# Mutations in a minibinder against a Heimdallarchaeota PadR domain

The target was the transcription regulator PadR N-terminal domain-containing protein from a Heimdallarchaeota archaeon.

Target sequence: MDELEDQYSKWKGQLNRGLIEFVTLLLLRKERHGYDILQLIRANIPVAEEIADGPIYALLSRLKHRGFLSSKLLQKQGKNRRYFSLTSSGVNLLQKMLQDWEIITSAIGEFQDISES

Starting binder sequence: MTKKEIKAEIKSLEKQQEAVFKILDKLDEQGEDGEERKRAQNIVYELKKRIDELEEELNEIEEEEENQ

All structures were modeled, and the effects on binding are estimates from those models that have not been tested experimentally.

Step 1. The Lys48 to Tyr variant showed better predicted binding than the starting design. Lys48, in the binder's second helix, had rested against target Tyr57 alone, whereas the tyrosine also reached Arg82 and Phe84 on a target strand. A broad ring probably suited this patch of aromatic and guanidinium groups better than a flexible, positive chain. Elsewhere, binder Tyr45 gained a hydrogen bond to target Asp53, and binder Asn59 met target Leu73. The variant became the parent sequence.

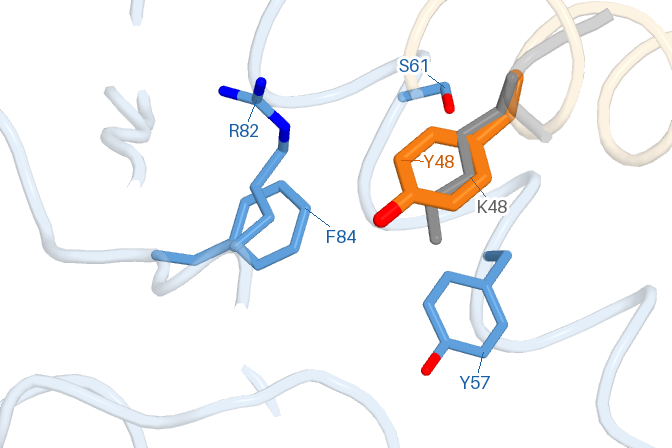
Lys48 to Tyr near target Tyr57, Arg82 and Phe84, with the old side chain in gray, the new one in orange and target residues in blue. Dashes in these pictures mark polar contacts in a single prediction; only those that persist from model to model count as bonds in the text.

Step 2. Within the binder's first helix, changing Phe21 to Tyr and Asp25 to Glu greatly decreased predicted affinity. Phe21 had lain against target Ser61, Arg62 and His65, while Asp25 formed salt bridges with target Arg62 and Arg66. The variant could not be placed reliably on the target, so its contacts offered no explanation. Both mutations were discarded.

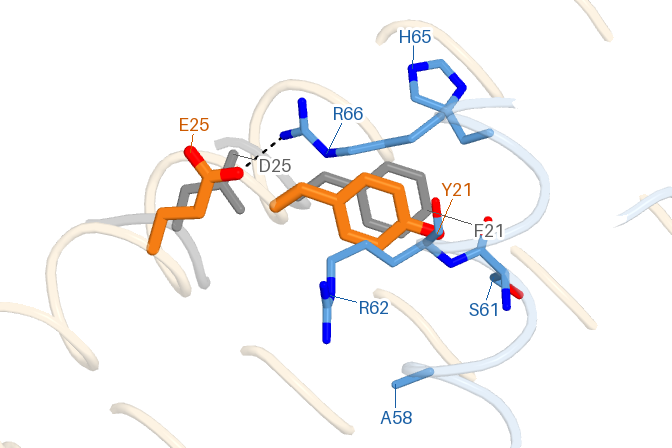
Phe21 to Tyr and Asp25 to Glu, with target Ser61, Arg62, His65 and Arg66.

Step 3. Mutating Glu56 to Phe and Asn59 to Met, late in the second helix, presumably made the binder superior to the parent sequence. Glu56 had only grazed target Leu73 and Asn80, but the phenylalanine packed against both and against Arg81. Met59 made less contact with Leu73 than the asparagine had, and binder Tyr48 lost touch with target Phe84. Nonpolar coverage of the target strands by Phe56 was a plausible source of the gain, although the mutations were not tested separately. Both were carried forward.

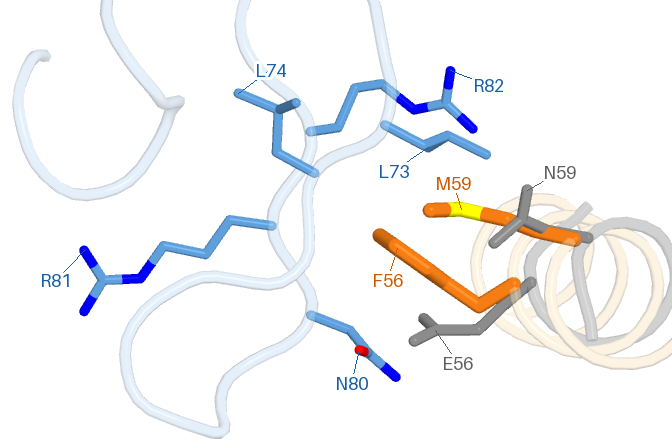
Glu56 to Phe and Asn59 to Met, with target Leu73, Asn80 and Arg81.

Step 4. In comparison to the parent sequence, the binder carrying Tyr45 to Lys showed a loss of computed affinity. Tyr45, in the second helix, had covered target Asp53, Gly54 and Tyr57 and hydrogen-bonded to Asp53. The lysine touched the same residues and formed a salt bridge with Asp53, and binder Tyr48 regained target Phe84. An exposed ion pair apparently did not make up for a flat ring lying over the glycine and its neighbors. Tyr45 was retained.

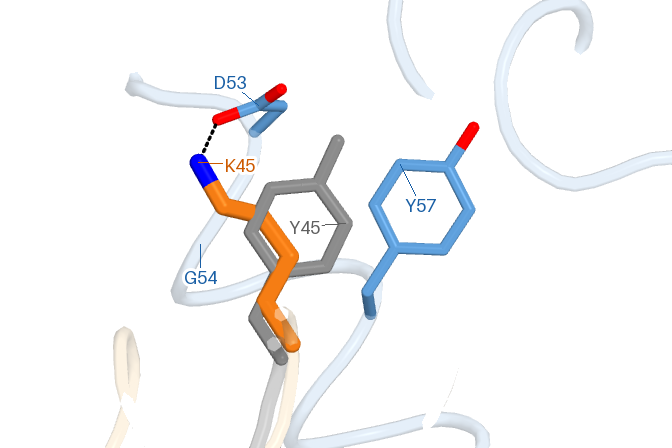
Tyr45 to Lys, with target Asp53, Gly54 and Tyr57.

Step 5. The variant combining Phe21 to Tyr with Asp25 to Leu showed far poorer predicted binding. As in step 2, no dependable binding arrangement emerged. Leucine could not supply the charge with which Asp25 had engaged target Arg62 and Arg66, but its effect could not be separated from that of the tyrosine. The parent sequence was unchanged.

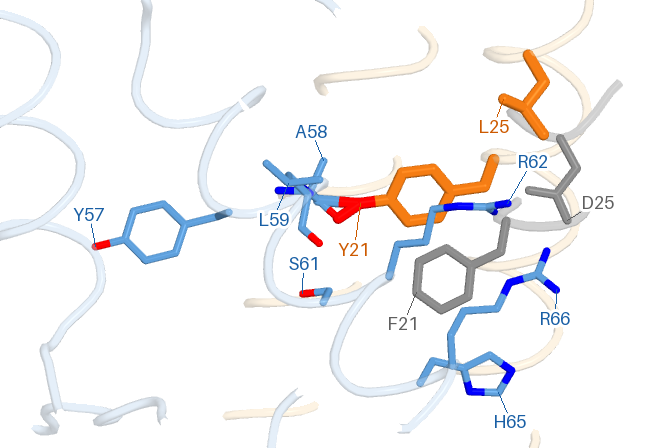
Phe21 to Tyr and Asp25 to Leu, with target Ser61, Arg62, His65 and Arg66.

Step 6. Within the binder, the Phe21 to Ile change did not appreciably alter predicted affinity. The isoleucine sat against target Ser61, Arg62 and His65, as the phenylalanine had. Binder Gln17 gained a hydrogen bond to Ser61, and binder Tyr48 again reached target Phe84. This suggested that a sizable nonpolar side chain was sufficient at position 21, even without a ring. Phe21 was kept.

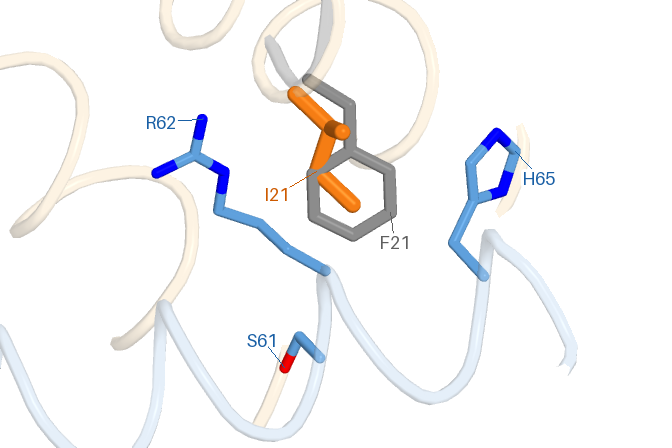
Phe21 to Ile, with target Ser61, Arg62 and His65.

Step 7. In terms of binding the target, Gln17 to Met presumably left the binder on par with the parent sequence. Both side chains only brushed target Ser61 from the first helix. At this edge of the interface, the more hydrophobic methionine probably found little surface to bury. The mutation was not adopted.

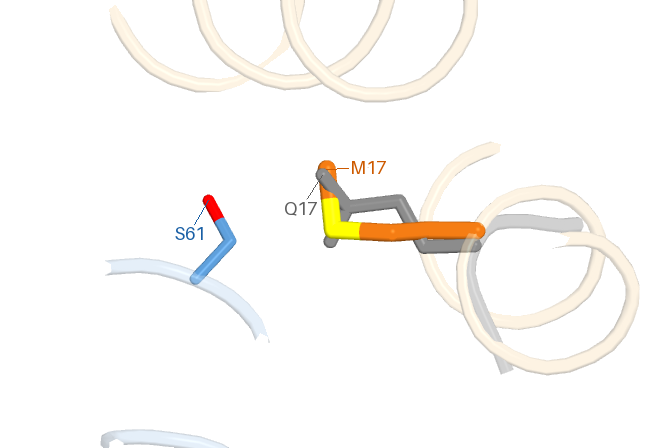
Gln17 to Met, with target Ser61.

Step 8. Relative to the parent sequence, the binder carrying Gln41 to Glu and Asp52 to Thr, both in the second helix, showed a gain in predicted affinity. Glu41 kept the glutamine's packing against target Pro55 and Ala58, while Thr52 replaced a salt bridge to target Arg82 with a hydrogen bond. Binder Tyr48 recovered target Phe84, and binder Phe56 extended onto target Leu74 and Gln75. The helix may have settled more closely against the strands, but neither mutation could be credited individually. This variant became the parent sequence.

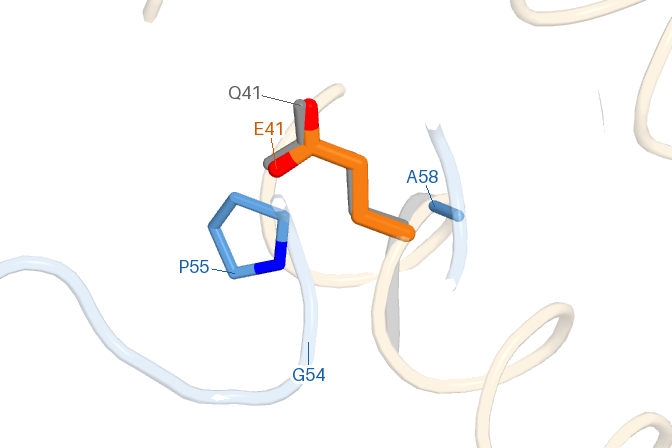
Gln41 to Glu, with target Gly54, Pro55 and Ala58.

Step 9. The Phe21 to Tyr, Asp28 to Glu variant showed poorer modeled binding. Tyr21 preserved the phenylalanine's contacts and added a hydrogen bond to the backbone of target Ser61. Asp28, in the first helix, had formed salt bridges with target Arg17 and Arg62, whereas the longer glutamate paired only with Arg62. Losing Arg17 may have contributed, though a cost from the tyrosine could not be excluded. Neither mutation was kept.

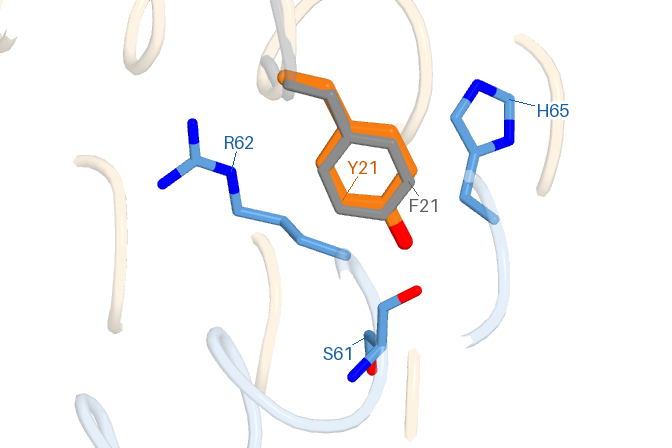
Phe21 to Tyr, with target Ser61, Arg62 and His65.

Step 10. Changing Glu41 to Phe and Phe56 to Glu sharply decreased the binder's computed affinity. Phe41 touched target Ala58 but no longer Pro55. The restored Glu56 contacted target Leu73 and Asn80, giving up Leu74, Gln75 and Arg81. Binder Tyr45 also lost its packing on target Asp53, and binder Tyr48 its contact with target Phe84. Packing thus thinned along the second helix, which probably accounted for the result, and the variant was set aside.

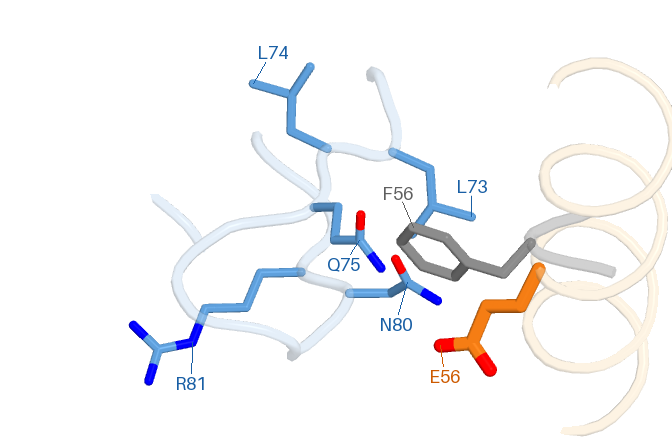
Phe56 to Glu, with target Leu73, Leu74, Gln75, Asn80 and Arg81.

Step 11. Together, Phe21 to Tyr and Phe56 to Leu presumably made the binder inferior to the parent sequence. Tyr21 again kept its packing and hydrogen-bonded to the backbone of target Ser61. Leu56, although nonpolar, reached only target Leu73 and Asn80, suggesting that the breadth of the ring mattered. Tyr21 had given a defined complex here and in step 9, which hinted that replacing Asp25 contributed to the larger losses in steps 2 and 5. Both phenylalanines were retained.

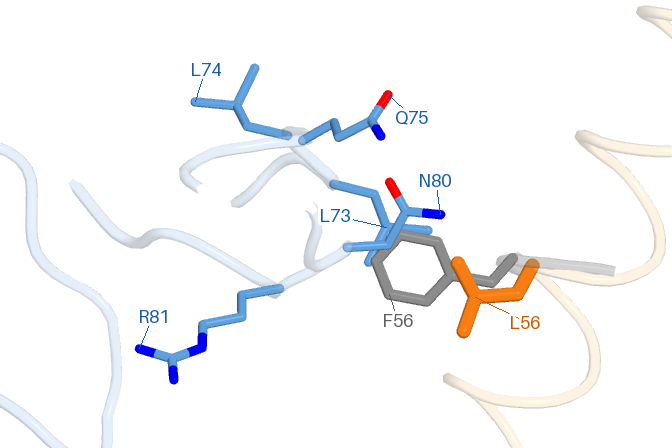
Phe56 to Leu, with target Leu73, Leu74, Gln75, Asn80 and Arg81.

Step 12. In comparison to the parent sequence, the binder carrying Phe21 to Ala and Phe56 to Met showed a large loss of predicted affinity. Ala21 lost target Ser61 and scarcely reached Arg62 and His65. Met56, like the leucine before it, covered only target Leu73 and Asn80. A new hydrogen bond from binder Gln17 to Ser61 apparently could not offset reduced packing at both sites. The pair was rejected.

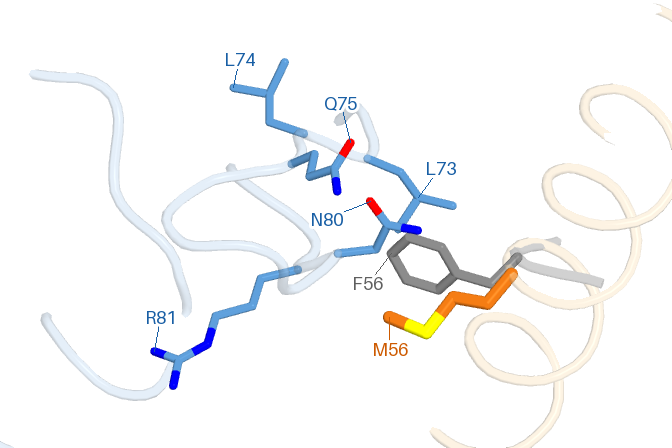
Phe56 to Met, with target Leu73, Leu74, Gln75, Asn80 and Arg81.

Step 13. The Phe21 to Ser, Leu24 to Glu variant showed much poorer predicted binding. The small serine made only glancing contact with target Arg62 and Arg66. Glu24 formed a salt bridge with Arg62, against which the leucine had packed, but binder Asp25 lost its own bridge to that residue. Farther away, binder Glu55 gained target Leu73 and binder Phe56 lost target Leu74. The first helix seemed to have given up nonpolar contact merely to exchange one ion pair for another. The parent sequence stood.

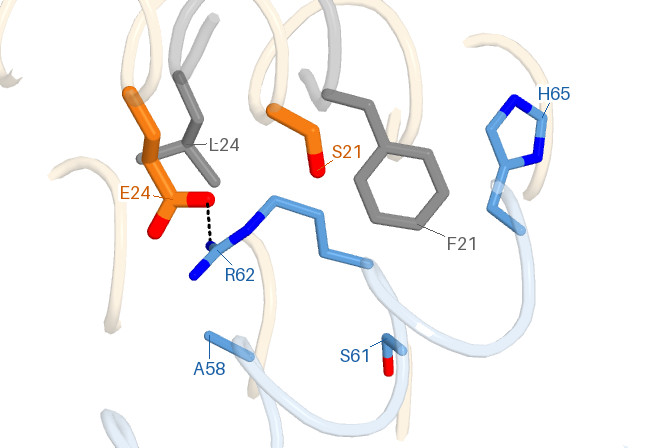
Phe21 to Ser and Leu24 to Glu, with target Ser61, Arg62 and His65.

Step 14. Within the second helix, changing Val44 to Glu and Glu55 to Phe greatly decreased modeled affinity. Val44 had packed against target Ala58, and Glu55 had formed a salt bridge with target Arg82. The variant's position on the target was uncertain. Either a charge placed against the alanine or the loss of the arginine's partner could have been responsible. Neither mutation was carried forward.

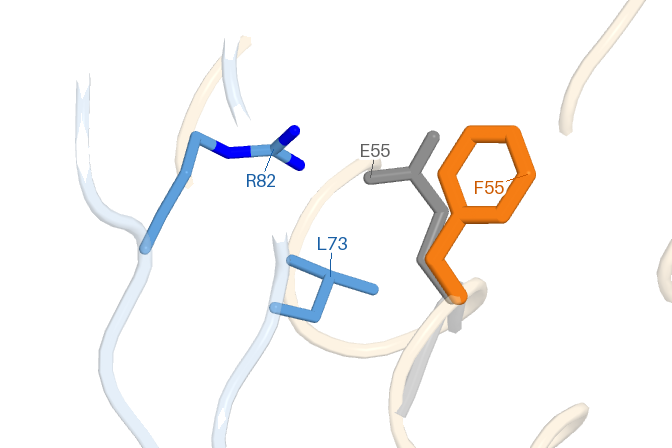
Glu55 to Phe, with target Leu73 and Arg82, shown with the variant laid onto the parent sequence's pose.

Step 15. Combining Gln17 to Met with Tyr45 to Lys presumably made the binder far inferior to the parent sequence. No trustworthy complex was obtained. On an earlier parent sequence, Met17 alone had been about neutral and Lys45 alone unfavorable. Removing the ring from target Asp53, Gly54 and Tyr57 was therefore the likelier cause, although this did not explain the size of the drop. The variant was discarded.

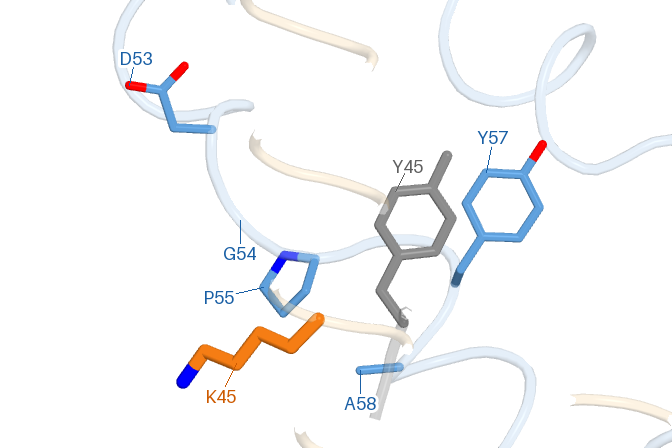
Tyr45 to Lys, with target Asp53, Gly54 and Tyr57.

Step 16. Relative to the parent sequence, the binder carrying Phe21 to Arg showed a large loss of computed affinity. Arg21 retained contact with target Ser61, Arg62 and His65 and added hydrogen bonds to Ser61 and His65. However, Arg62 lost its packing with binder Leu24 and its salt bridges with binder Asp25 and Asp28. The added positive charge probably repelled Arg62 and disrupted the network around it. Phe21 was retained.

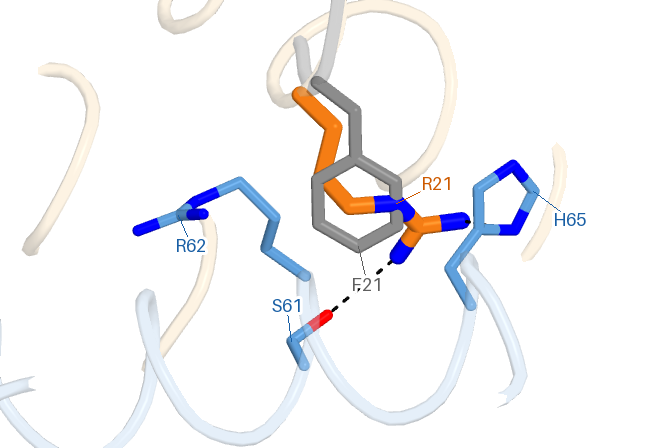
Phe21 to Arg, with target Ser61, Arg62 and His65.

Step 17. The Glu55 to Arg variant showed far poorer predicted binding. It could not be positioned on the target with confidence, so its new contacts were unknown. The mutation removed the salt bridge to target Arg82 and presumably put a like charge beside it. Together with step 14, this suggested that an acidic side chain was important here. Glu55 was kept.

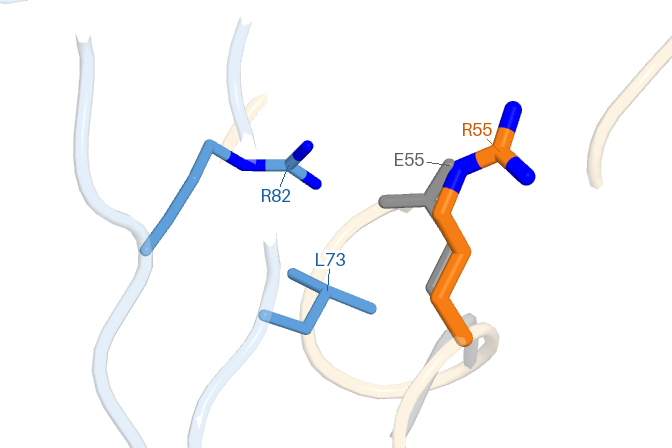
Glu55 to Arg, with target Leu73 and Arg82, shown with the variant laid onto the parent sequence's pose.

Step 18. Within the binder, the Val44 to Ile change left predicted affinity essentially unaltered. The isoleucine packed against target Ala58 as the valine had, and binder Leu24 gained a backbone hydrogen bond to target Arg62. The site seemed to accept a slightly larger branched side chain without benefiting from it. The mutation was not adopted.

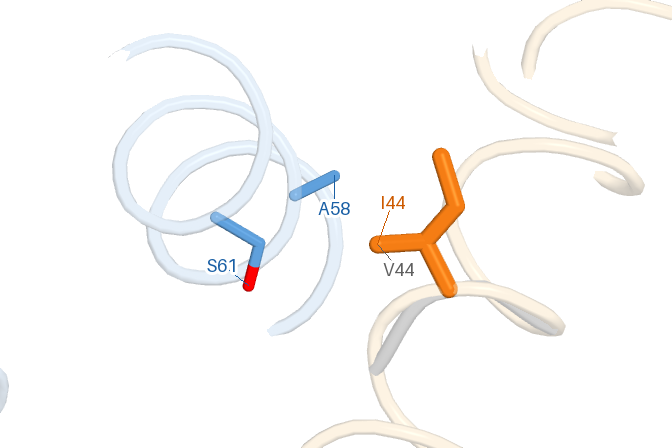
Val44 to Ile, with target Ala58 and Ser61.

The best design was the one obtained in step 8, carrying Gln41 to Glu, Lys48 to Tyr, Asp52 to Thr, Glu56 to Phe and Asn59 to Met. Its interface was modeled with confidence, and its predicted binding was far better than that of the starting design.

Final binder sequence: MTKKEIKAEIKSLEKQQEAVFKILDKLDEQGEDGEERKRAENIVYELYKRITELEFELMEIEEEEENQ

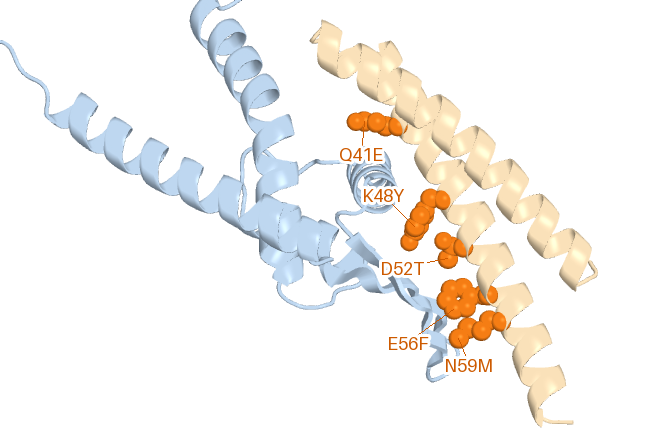
The whole final complex, with the target in pale blue, the binder in pale orange and side chains that differ from the start as orange spheres.

Overall, the predictions favored broad aromatic side chains along the binder's second helix: Tyr45 over target Asp53, Gly54 and Tyr57; Tyr48 against target Tyr57, Arg82 and Phe84; and Phe56 across the target strands around Leu73 and Asn80. Target Arg82 appeared to need an acidic partner at binder position 55, while neutral threonine was accommodated at position 52. Valine or isoleucine at position 44 suited target Ala58. On the first helix, the models favored phenylalanine or isoleucine at position 21, with Leu24 against target Arg62 and aspartates at 25 and 28 pairing with the cluster of target Arg17, Arg62 and Arg66. Support for those last three positions came only from contacts and paired mutations.

The clearest choices to avoid were arginine at binder positions 21 and 55, each next to a target arginine, and lysine at 45. Variants with alanine, serine or tyrosine at 21, glutamate at 44, or a nonaromatic replacement for Phe56 were also disfavored, always alongside another mutation. New hydrogen bonds or salt bridges were generally not predicted to repay the loss of broad packing or established charge pairs.